Client: The target is a Bacillota protein from the short-chain dehydrogenases of various substrate specificities.

Target sequence, possibly a single domain: MEKNVLNTDLTGKVAVVTGASGTLCSIFAKALARAGAKVALLGRNMDKLKELADEIEAEGGIAKGYTCNVMNKANCLQVAEDVLADLGLREQN

Starting nanobody, numbered sequentially: QVQLQESGGGLVQAGGSLRLSCAASGGTFSDLEMGWFRQAPGKEREFVAASDSSNGRTYYADSVRGRFTISRDNAKNTVYLEMNSLKPEDTAVYYCAADRGFYPRRNVPENYRFWGQGTQVTVSS

A model of the two together, with the target as the first chain:
Amino acid sequence: MEKNVLNTDLTGKVAVVTGASGTLCSIFAKALARAGAKVALLGRNMDKLKELADEIEAEGGIAKGYTCNVMNKANCLQVAEDVLADLGLREQN
Amino acid sequence: QVQLQESGGGLVQAGGSLRLSCAASGGTFSDLEMGWFRQAPGKEREFVAASDSSNGRTYYADSVRGRFTISRDNAKNTVYLEMNSLKPEDTAVYYCAADRGFYPRRNVPENYRFWGQGTQVTVSS
Repeated sequence: MEKNVLNTDLTGKVAVVTGASGTLCSIFAKALARAGAKVALLGRNMDKLKELADEIEAEGGIAKGYTCNVMNKANCLQVAEDVLADLGLREQN
Repeated sequence: QVQLQESGGGLVQAGGSLRLSCAASGGTFSDLEMGWFRQAPGKEREFVAASDSSNGRTYYADSVRGRFTISRDNAKNTVYLEMNSLKPEDTAVYYCAADRGFYPRRNVPENYRFWGQGTQVTVSS
């Protein structure tokens, strides 16, 4: 039984999920990871982001957390550069 | 980009204390996930301690819990490792590590993007 409810293959893609500690966005983050995406988890609550990243990793997914205030443009731009370097350019393994 | 420089290593007798410093530059220090790792000759690099950037939570290897303390001074862009009750088994090169994001496992060296050059700690019996 496939666990990929999105019915699409996102292997090699990077997905950025803002508000990832929220209930609805955390469900989307897990679904994207199950579809094969490397998921960047953005939010303000590190403890909740860590829990979500742990859950994704336990299912075999790849997720990296970033604490980010989305109302701060400079912060968002730095995180975007970091996500690209971490998940987009490096080719994890 | 982010550059890390360790200091404070040296020779100390068993039971003694030592404080390591890691000065960071080239980024926003308060955003950095920080960790300490160590490597003894002929052994793999092993986790010692880590400090989360935003919530201040700390993590320790079982072998150092209760003896070592990681802390930060954001005004000085510096992370510290205060080492007490030192044992000969603590002899190693100590490395400071950093990243701007985090993976859930802080004890994996591959999860840190930036590294210092290391500082030698030698504990004599």

Consultant: Every structure and binding outcome here comes from computation, not experiment.

Client: Binder Phe102, in CDR3, rests against target Met46, Leu49, Lys50 and Gly65. Where does Phe102→Tyr stand relative to the starting design?

Consultant: Ahead in predicted binding, so it becomes the baseline. Tyr102 keeps the backbone hydrogen bond to target Gly65, lies against Lys50, Ala53 and Asp54, and hydrogen-bonds to Asp54. The hydroxyl probably gives the ring a polar anchor on this helix. The pose also shifts, bringing binder Glu33 into a salt bridge with target Lys50.

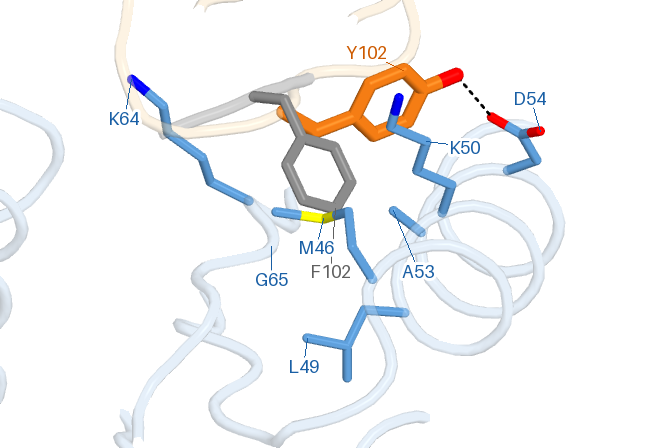
Phe102→Tyr, with the old side chain gray, the new one orange, and target residues including Lys50, Asp54 and Gly65 blue. Dashes in these pictures mark polar contacts in a single prediction; some don't hold up in repeat predictions, and the text doesn't count them.

Client: Binder Tyr103 touches target Ala63, Lys64 and Leu87, while binder Arg113 salt-bridges target Asp82. Does Tyr103→Gly + Arg113→Gln help or hurt?

Consultant: It hurts, by prediction. Gly103 only grazes target Ala63 and Lys64, and Gln113 hydrogen-bonds to Asp82 and touches Ala85. Either reduced packing or the lost charge pair could be responsible.

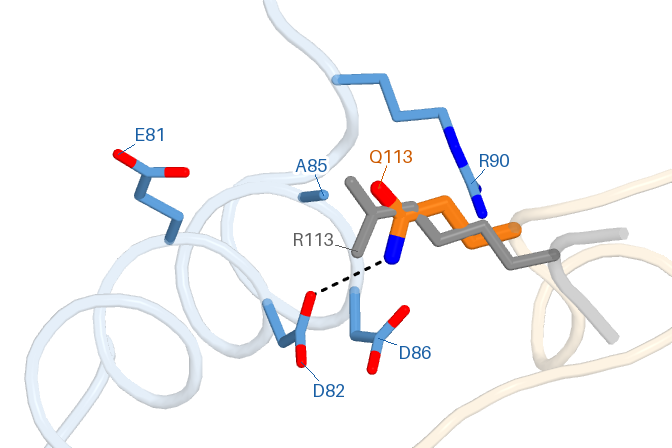
Arg113→Gln beside target Asp82, Ala85 and Asp86.

Client: Binder Ser54 and Tyr102 hydrogen-bond to target Asp47 and Asp54, respectively. Does Ser54→Thr + Tyr102→Phe push affinity up or down?

Consultant: Down, as modelled. Both new side chains settle against target Met46, and those two hydrogen bonds disappear. This fits the earlier preference for tyrosine, though threonine may share the blame.

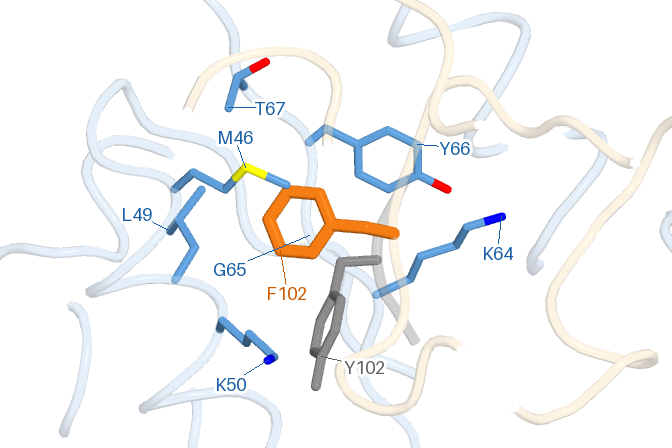
Tyr102→Phe among target Met46, Leu49, Lys50 and Gly65.

Client: Binder Gly101 skims target Lys64, Gly65 and Tyr66. Can you tell me whether Gly101→Lys improves or worsens binding?

Consultant: It greatly worsens predicted binding, and no reliable pose emerges. There may be no room for a side chain so near the target strand.

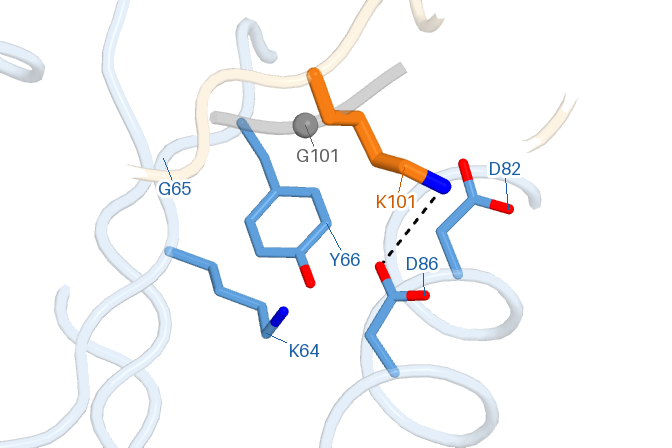
Gly101→Lys near target Lys64, Gly65 and Tyr66.

Client: Binder Tyr102 lies against target Lys50, Ala53 and Asp54. Where does Tyr102→Gln stand against the baseline?

Consultant: Far behind in the predictions, without a dependable complex. Glutamine can form hydrogen bonds, but presumably cannot replace the ring's broad packing surface.

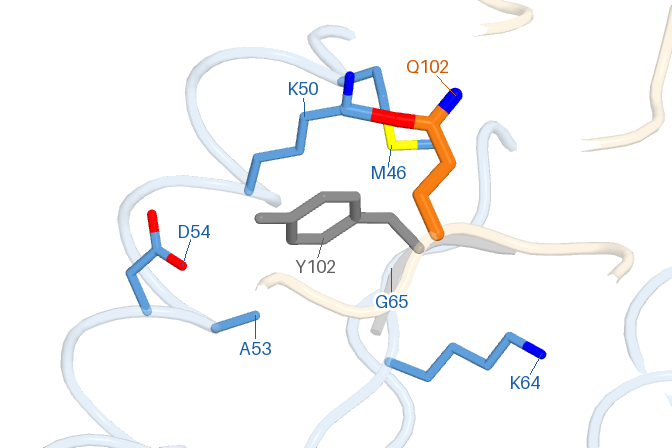
Tyr102→Gln with target Lys50, Ala53 and Asp54.

Client: Back at binder Gly101, lightly touching the target strand around Gly65, does Gly101→Leu help or hurt?

Consultant: It is predicted to hurt badly, leaving the binder's placement uncertain. A hydrophobic side chain fails as the charged one does, which suggests a problem of space or backbone shape.

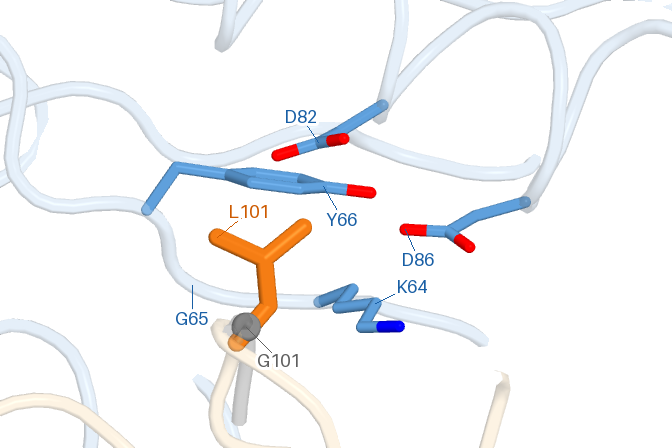
Gly101→Leu, laid onto the baseline pose, near target Lys64, Gly65 and Tyr66.

Client: Binder Glu33, in CDR1, salt-bridges target Lys50. Which way does Glu33→Ile push affinity?

Consultant: Sharply down, as computed, with no trustworthy pose. Losing the charge pair may contribute, or a branched hydrophobe may disturb the neighboring loops; the contacts alone don't explain so large a drop.

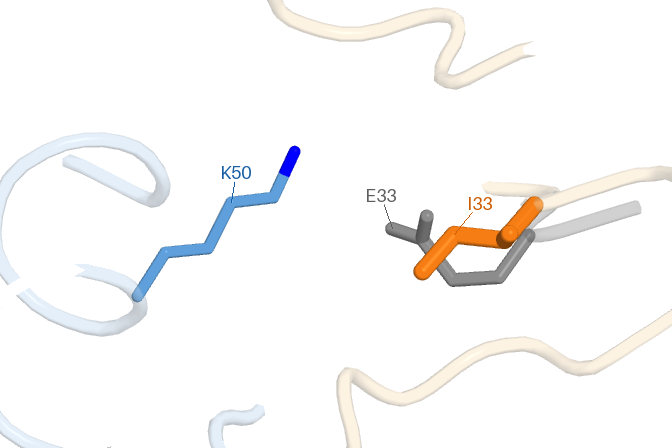
Glu33→Ile beside target Lys50.

Client: Does Gly101→Gln, at the binder glycine that brushes target Lys64 through Tyr66, improve or worsen binding?

Consultant: It worsens modelled binding severely, and no convincing arrangement appears. Charged, hydrophobic and neutral polar replacements all fail, so the loop probably needs glycine's small size or unusual backbone freedom.

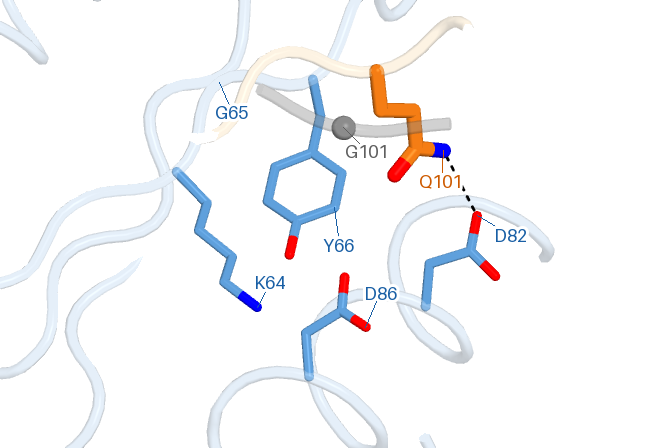
Gly101→Gln near target Lys64, Gly65 and Tyr66.

Client: Binder Tyr102 hydrogen-bonds to target Asp54. Where does Tyr102→Glu stand?

Consultant: Far behind the baseline, by prediction, with its placement unresolved. Glutamate removes the ring and would bring a negative charge near target Asp54, both plausible penalties.

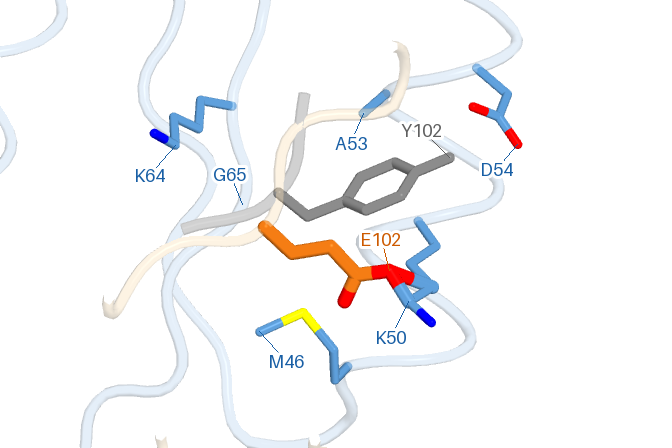
Tyr102→Glu with target Lys50, Ala53 and Asp54.

Client: In the binder's CDR2, Ser53 hydrogen-bonds to target Lys50, and Ser54 to target Asp47. Does Ser53→Asp + Ser54→Lys help or hurt?

Consultant: It hurts predicted binding. Asp53 forms a salt bridge with target Lys50, but Lys54 finds no lasting partner. The new bridge may not repay the lost hydrogen bonds, though the two effects can't be separated.

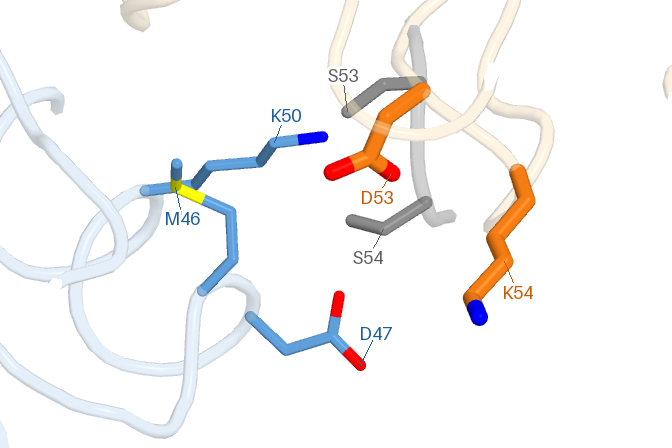
Ser53→Asp + Ser54→Lys facing target Met46, Asp47 and Lys50.

Client: Binder Tyr103 sits against target Ala63, Lys64 and Leu87. In your opinion, does Tyr103→Asp push affinity up or down?

Consultant: Up, in the predictions, and this variant becomes the baseline. Asp103 retains only the contact with target Lys64, and binder Arg105 loses its salt bridge to target Glu57. An acid may suit the nearby lysine's positive charge, but no salt bridge appears between them, so the contacts don't fully explain the gain.

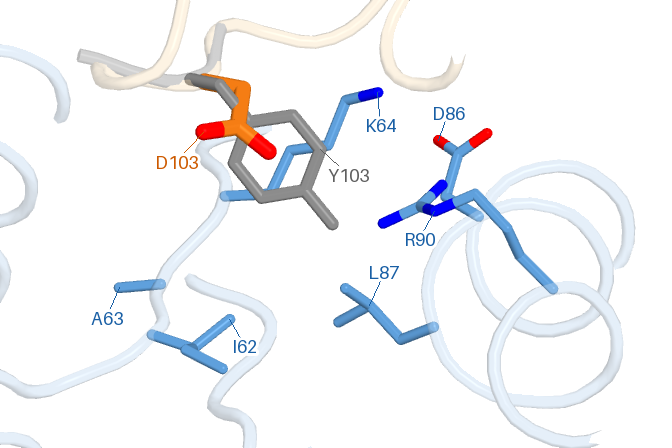
Tyr103→Asp near target Ala63, Lys64, Leu87 and Arg90.

Client: Binder Pro104 nestles against target Ala53, Asp54 and Glu57, while binder Arg113 engages target Asp82 and Ala85. Does Pro104→Tyr + Arg113→Asn improve or worsen binding?

Consultant: It is expected to worsen it greatly, and yields no credible pose. Tyrosine could crowd the helix or loosen the loop, and asparagine cannot keep the salt bridge to target Asp82. Either might dominate.

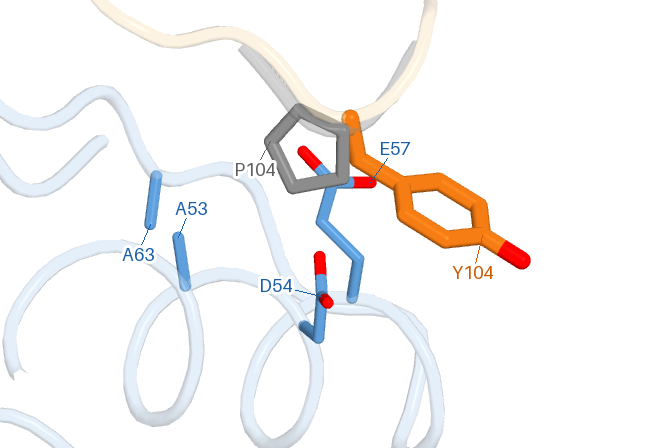
Pro104→Tyr beside target Ala53, Asp54 and Glu57.

Client: Binder Ser54 now hydrogen-bonds to target Asp47 and Lys50. Binder Asp99 salt-bridges target Lys64 but lies near target Asp86. Where does Ser54→Arg + Asp99→Thr stand?

Consultant: Ahead, as computed, so both substitutions join the baseline. Arg54 leans on target Met46, and Thr99 hydrogen-bonds to target Lys64. Binder Ser53 and Arg100 gain backbone hydrogen bonds to target Lys50 and Lys64, respectively, while binder Glu33 loses its salt bridge. Threonine plausibly relieves repulsion from target Asp86, but neither substitution can be credited alone.

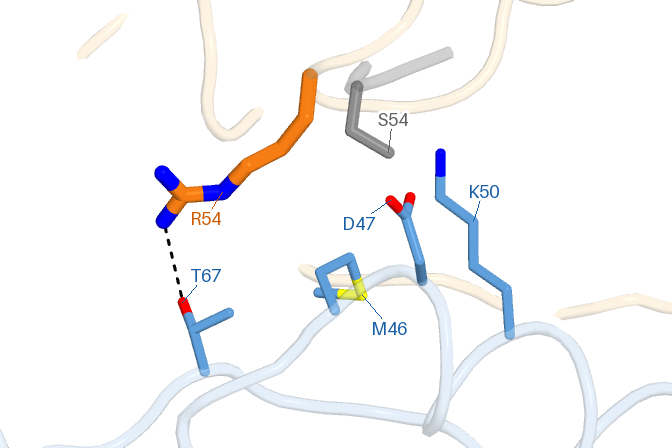
Ser54→Arg near target Met46, Asp47 and Lys50.

Client: Binder Tyr102 now contacts target Met46 as well as Lys50, Ala53 and Asp54. Does Tyr102→Ile help or hurt?

Consultant: It hurts considerably, as modelled. Ile102 keeps the backbone bond to target Gly65 and touches Met46, Leu49 and Lys50, but no longer reaches Ala53 or Asp54. Hydrophobic contact alone seems insufficient here.

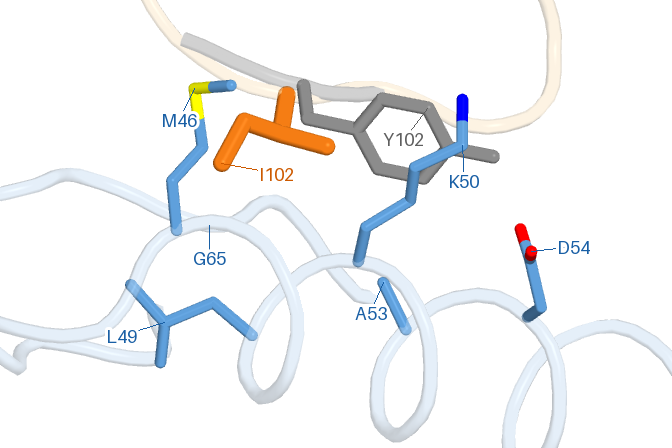
Tyr102→Ile among target Met46, Leu49, Lys50 and Asp54.

Client: Binder Tyr102 and Asn111 hydrogen-bond to target Asp54 and Arg90, respectively. Does Tyr102→Phe + Asn111→Asp move affinity up or down?

Consultant: Far down, by prediction, with no reliable complex to inspect. An acid near arginine sounds attractive, but the target's Asp86 is also in that region and might repel it. The missing hydroxyl probably costs something too.

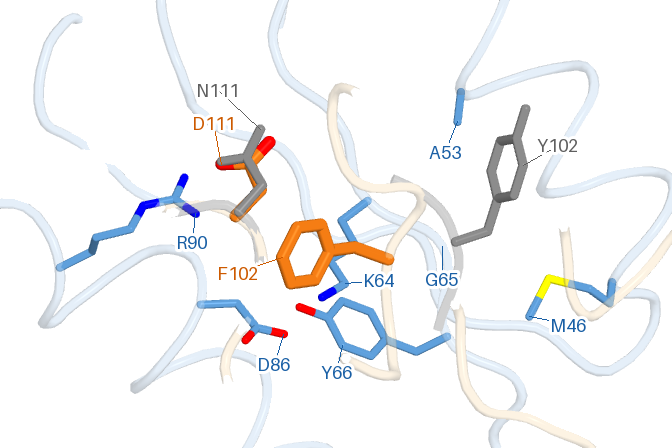
Tyr102→Phe + Asn111→Asp, laid onto the baseline pose, with target Met46, Gly65, Asp86 and Arg90.

Client: Binder Asp52 salt-bridges target Lys50, which binder Tyr102 also touches. Does Asp52→Glu + Tyr102→Phe improve or worsen binding?

Consultant: It worsens computed binding. Glu52 preserves the bridge, and Phe102 still meets target Lys50 and Ala53, but the hydrogen bond to target Asp54 is gone. That loss is a likely cause, though the longer acid may also matter.

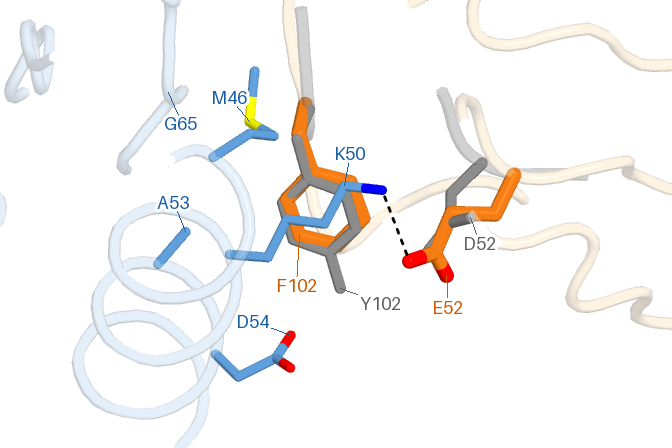
Asp52→Glu + Tyr102→Phe around target Lys50, Ala53 and Asp54.

Client: Where does Tyr102→Leu stand, replacing the binder ring that spans target Met46 to Asp54?

Consultant: Far behind the baseline in predicted binding, without a settled pose. Like isoleucine, leucine lacks both the flat ring and the hydroxyl that this site appears to favor.

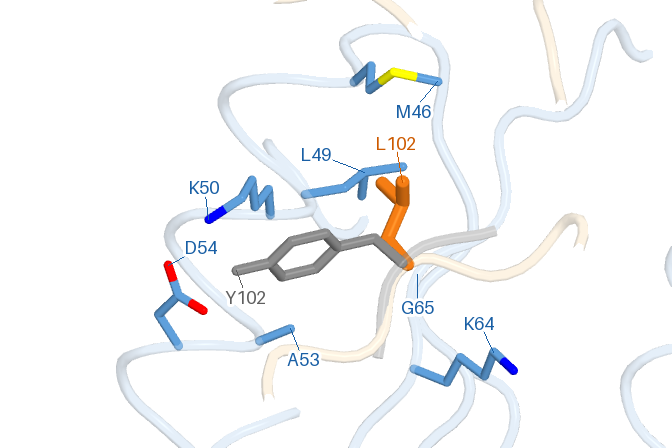
Tyr102→Leu with target Met46, Lys50, Ala53 and Asp54.

Client: Binder Arg106 just brushes target Asp54, while binder Arg113 pairs with target Asp82 and touches Ala85. Does Arg106→His + Arg113→Leu help or hurt?

Consultant: It hurts, in the predictions. His106 makes no consistent contact, and Leu113 keeps only target Ala85. The lost salt bridge is the likelier explanation, though this pair doesn't isolate it.

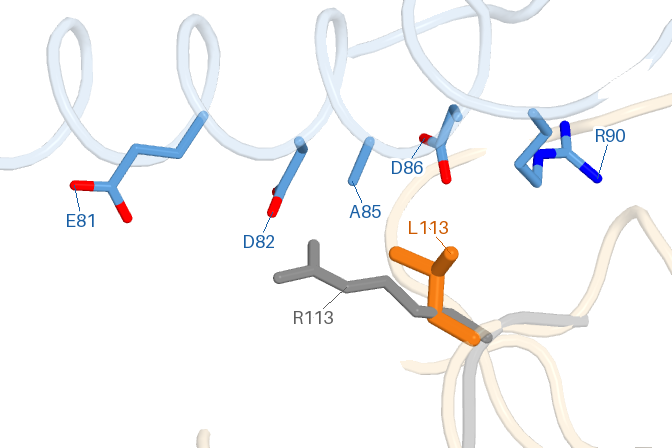
Arg113→Leu beside target Asp82, Ala85 and Asp86.

Client: Binder Arg105 lies against target Ile62, close to the similarly charged target Arg90. Does Arg105→Asn push affinity up or down?

Consultant: Steeply down, as modelled. Asn105 only grazes target Glu57. Binder Arg100 and Glu110 lose backbone hydrogen bonds to target Lys64 and Arg90, respectively, although binder Asn111 gains one to Lys64. Arginine's long side chain may brace the loop against Ile62, outweighing any repulsion.

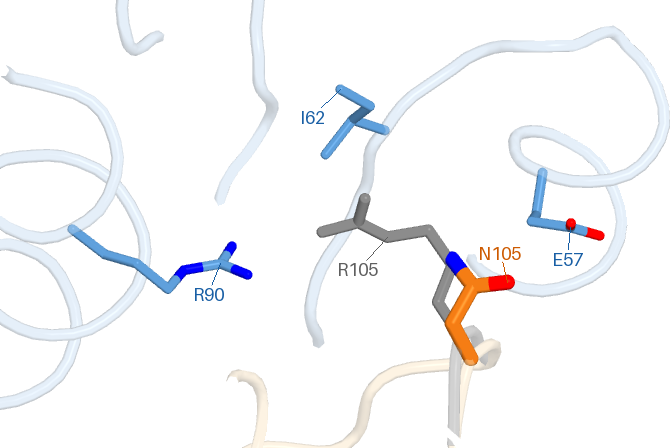
Arg105→Asn near target Glu57, Ile62 and Arg90.

Client: Which design is best overall?

Consultant: The one carrying Ser54→Arg + Asp99→Thr + Phe102→Tyr + Tyr103→Asp. It is predicted to bind far better than the start, with a confidently modelled interface.

Final sequence: QVQLQESGGGLVQAGGSLRLSCAASGGTFSDLEMGWFRQAPGKEREFVAASDSRNGRTYYADSVRGRFTISRDNAKNTVYLEMNSLKPEDTAVYYCAATRGYDPRRNVPENYRFWGQGTQVTVSS

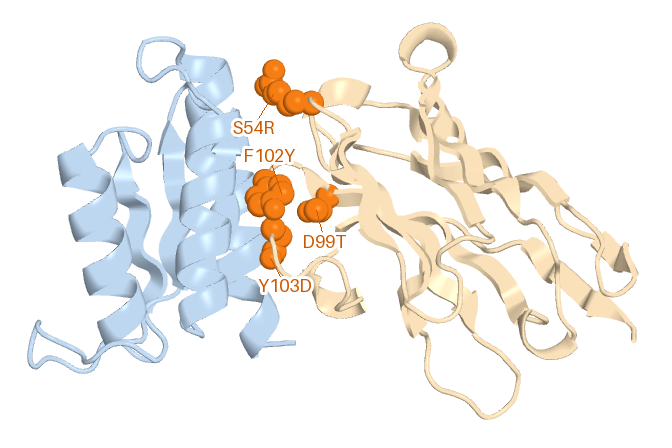
The whole final complex, with the target pale blue, the binder pale orange and the side chains that differ from the start as orange spheres.

Client: What does this target want from a binder?

Consultant: The predictions favor an interface carried mainly by CDR3. At binder position 102 they prefer tyrosine, with its ring against the target helix, its hydroxyl bonded to target Asp54 and its backbone paired with target Gly65. Around it, they favor glycine at 101, aspartate over tyrosine at 103, and arginine at 105, reaching target Ile62. Binder Glu33 also looks worth keeping, although its salt bridge is absent from the final model.

Other preferences are less certain because they rest on paired substitutions. They point to a neutral polar binder residue at 99 beside target Lys64, compact proline at 104, and arginine at 113, which joins binder Arg100 in pairing with target Asp82. Binder Asn111 offers a hydrogen bond to target Arg90, while in CDR2, Asp52 meets target Lys50 and Arg54 covers target Met46.

Above all, the predictions argue against adding a side chain at binder position 101, putting a nonaromatic residue at 102, or trading Glu33 for isoleucine or Arg105 for asparagine.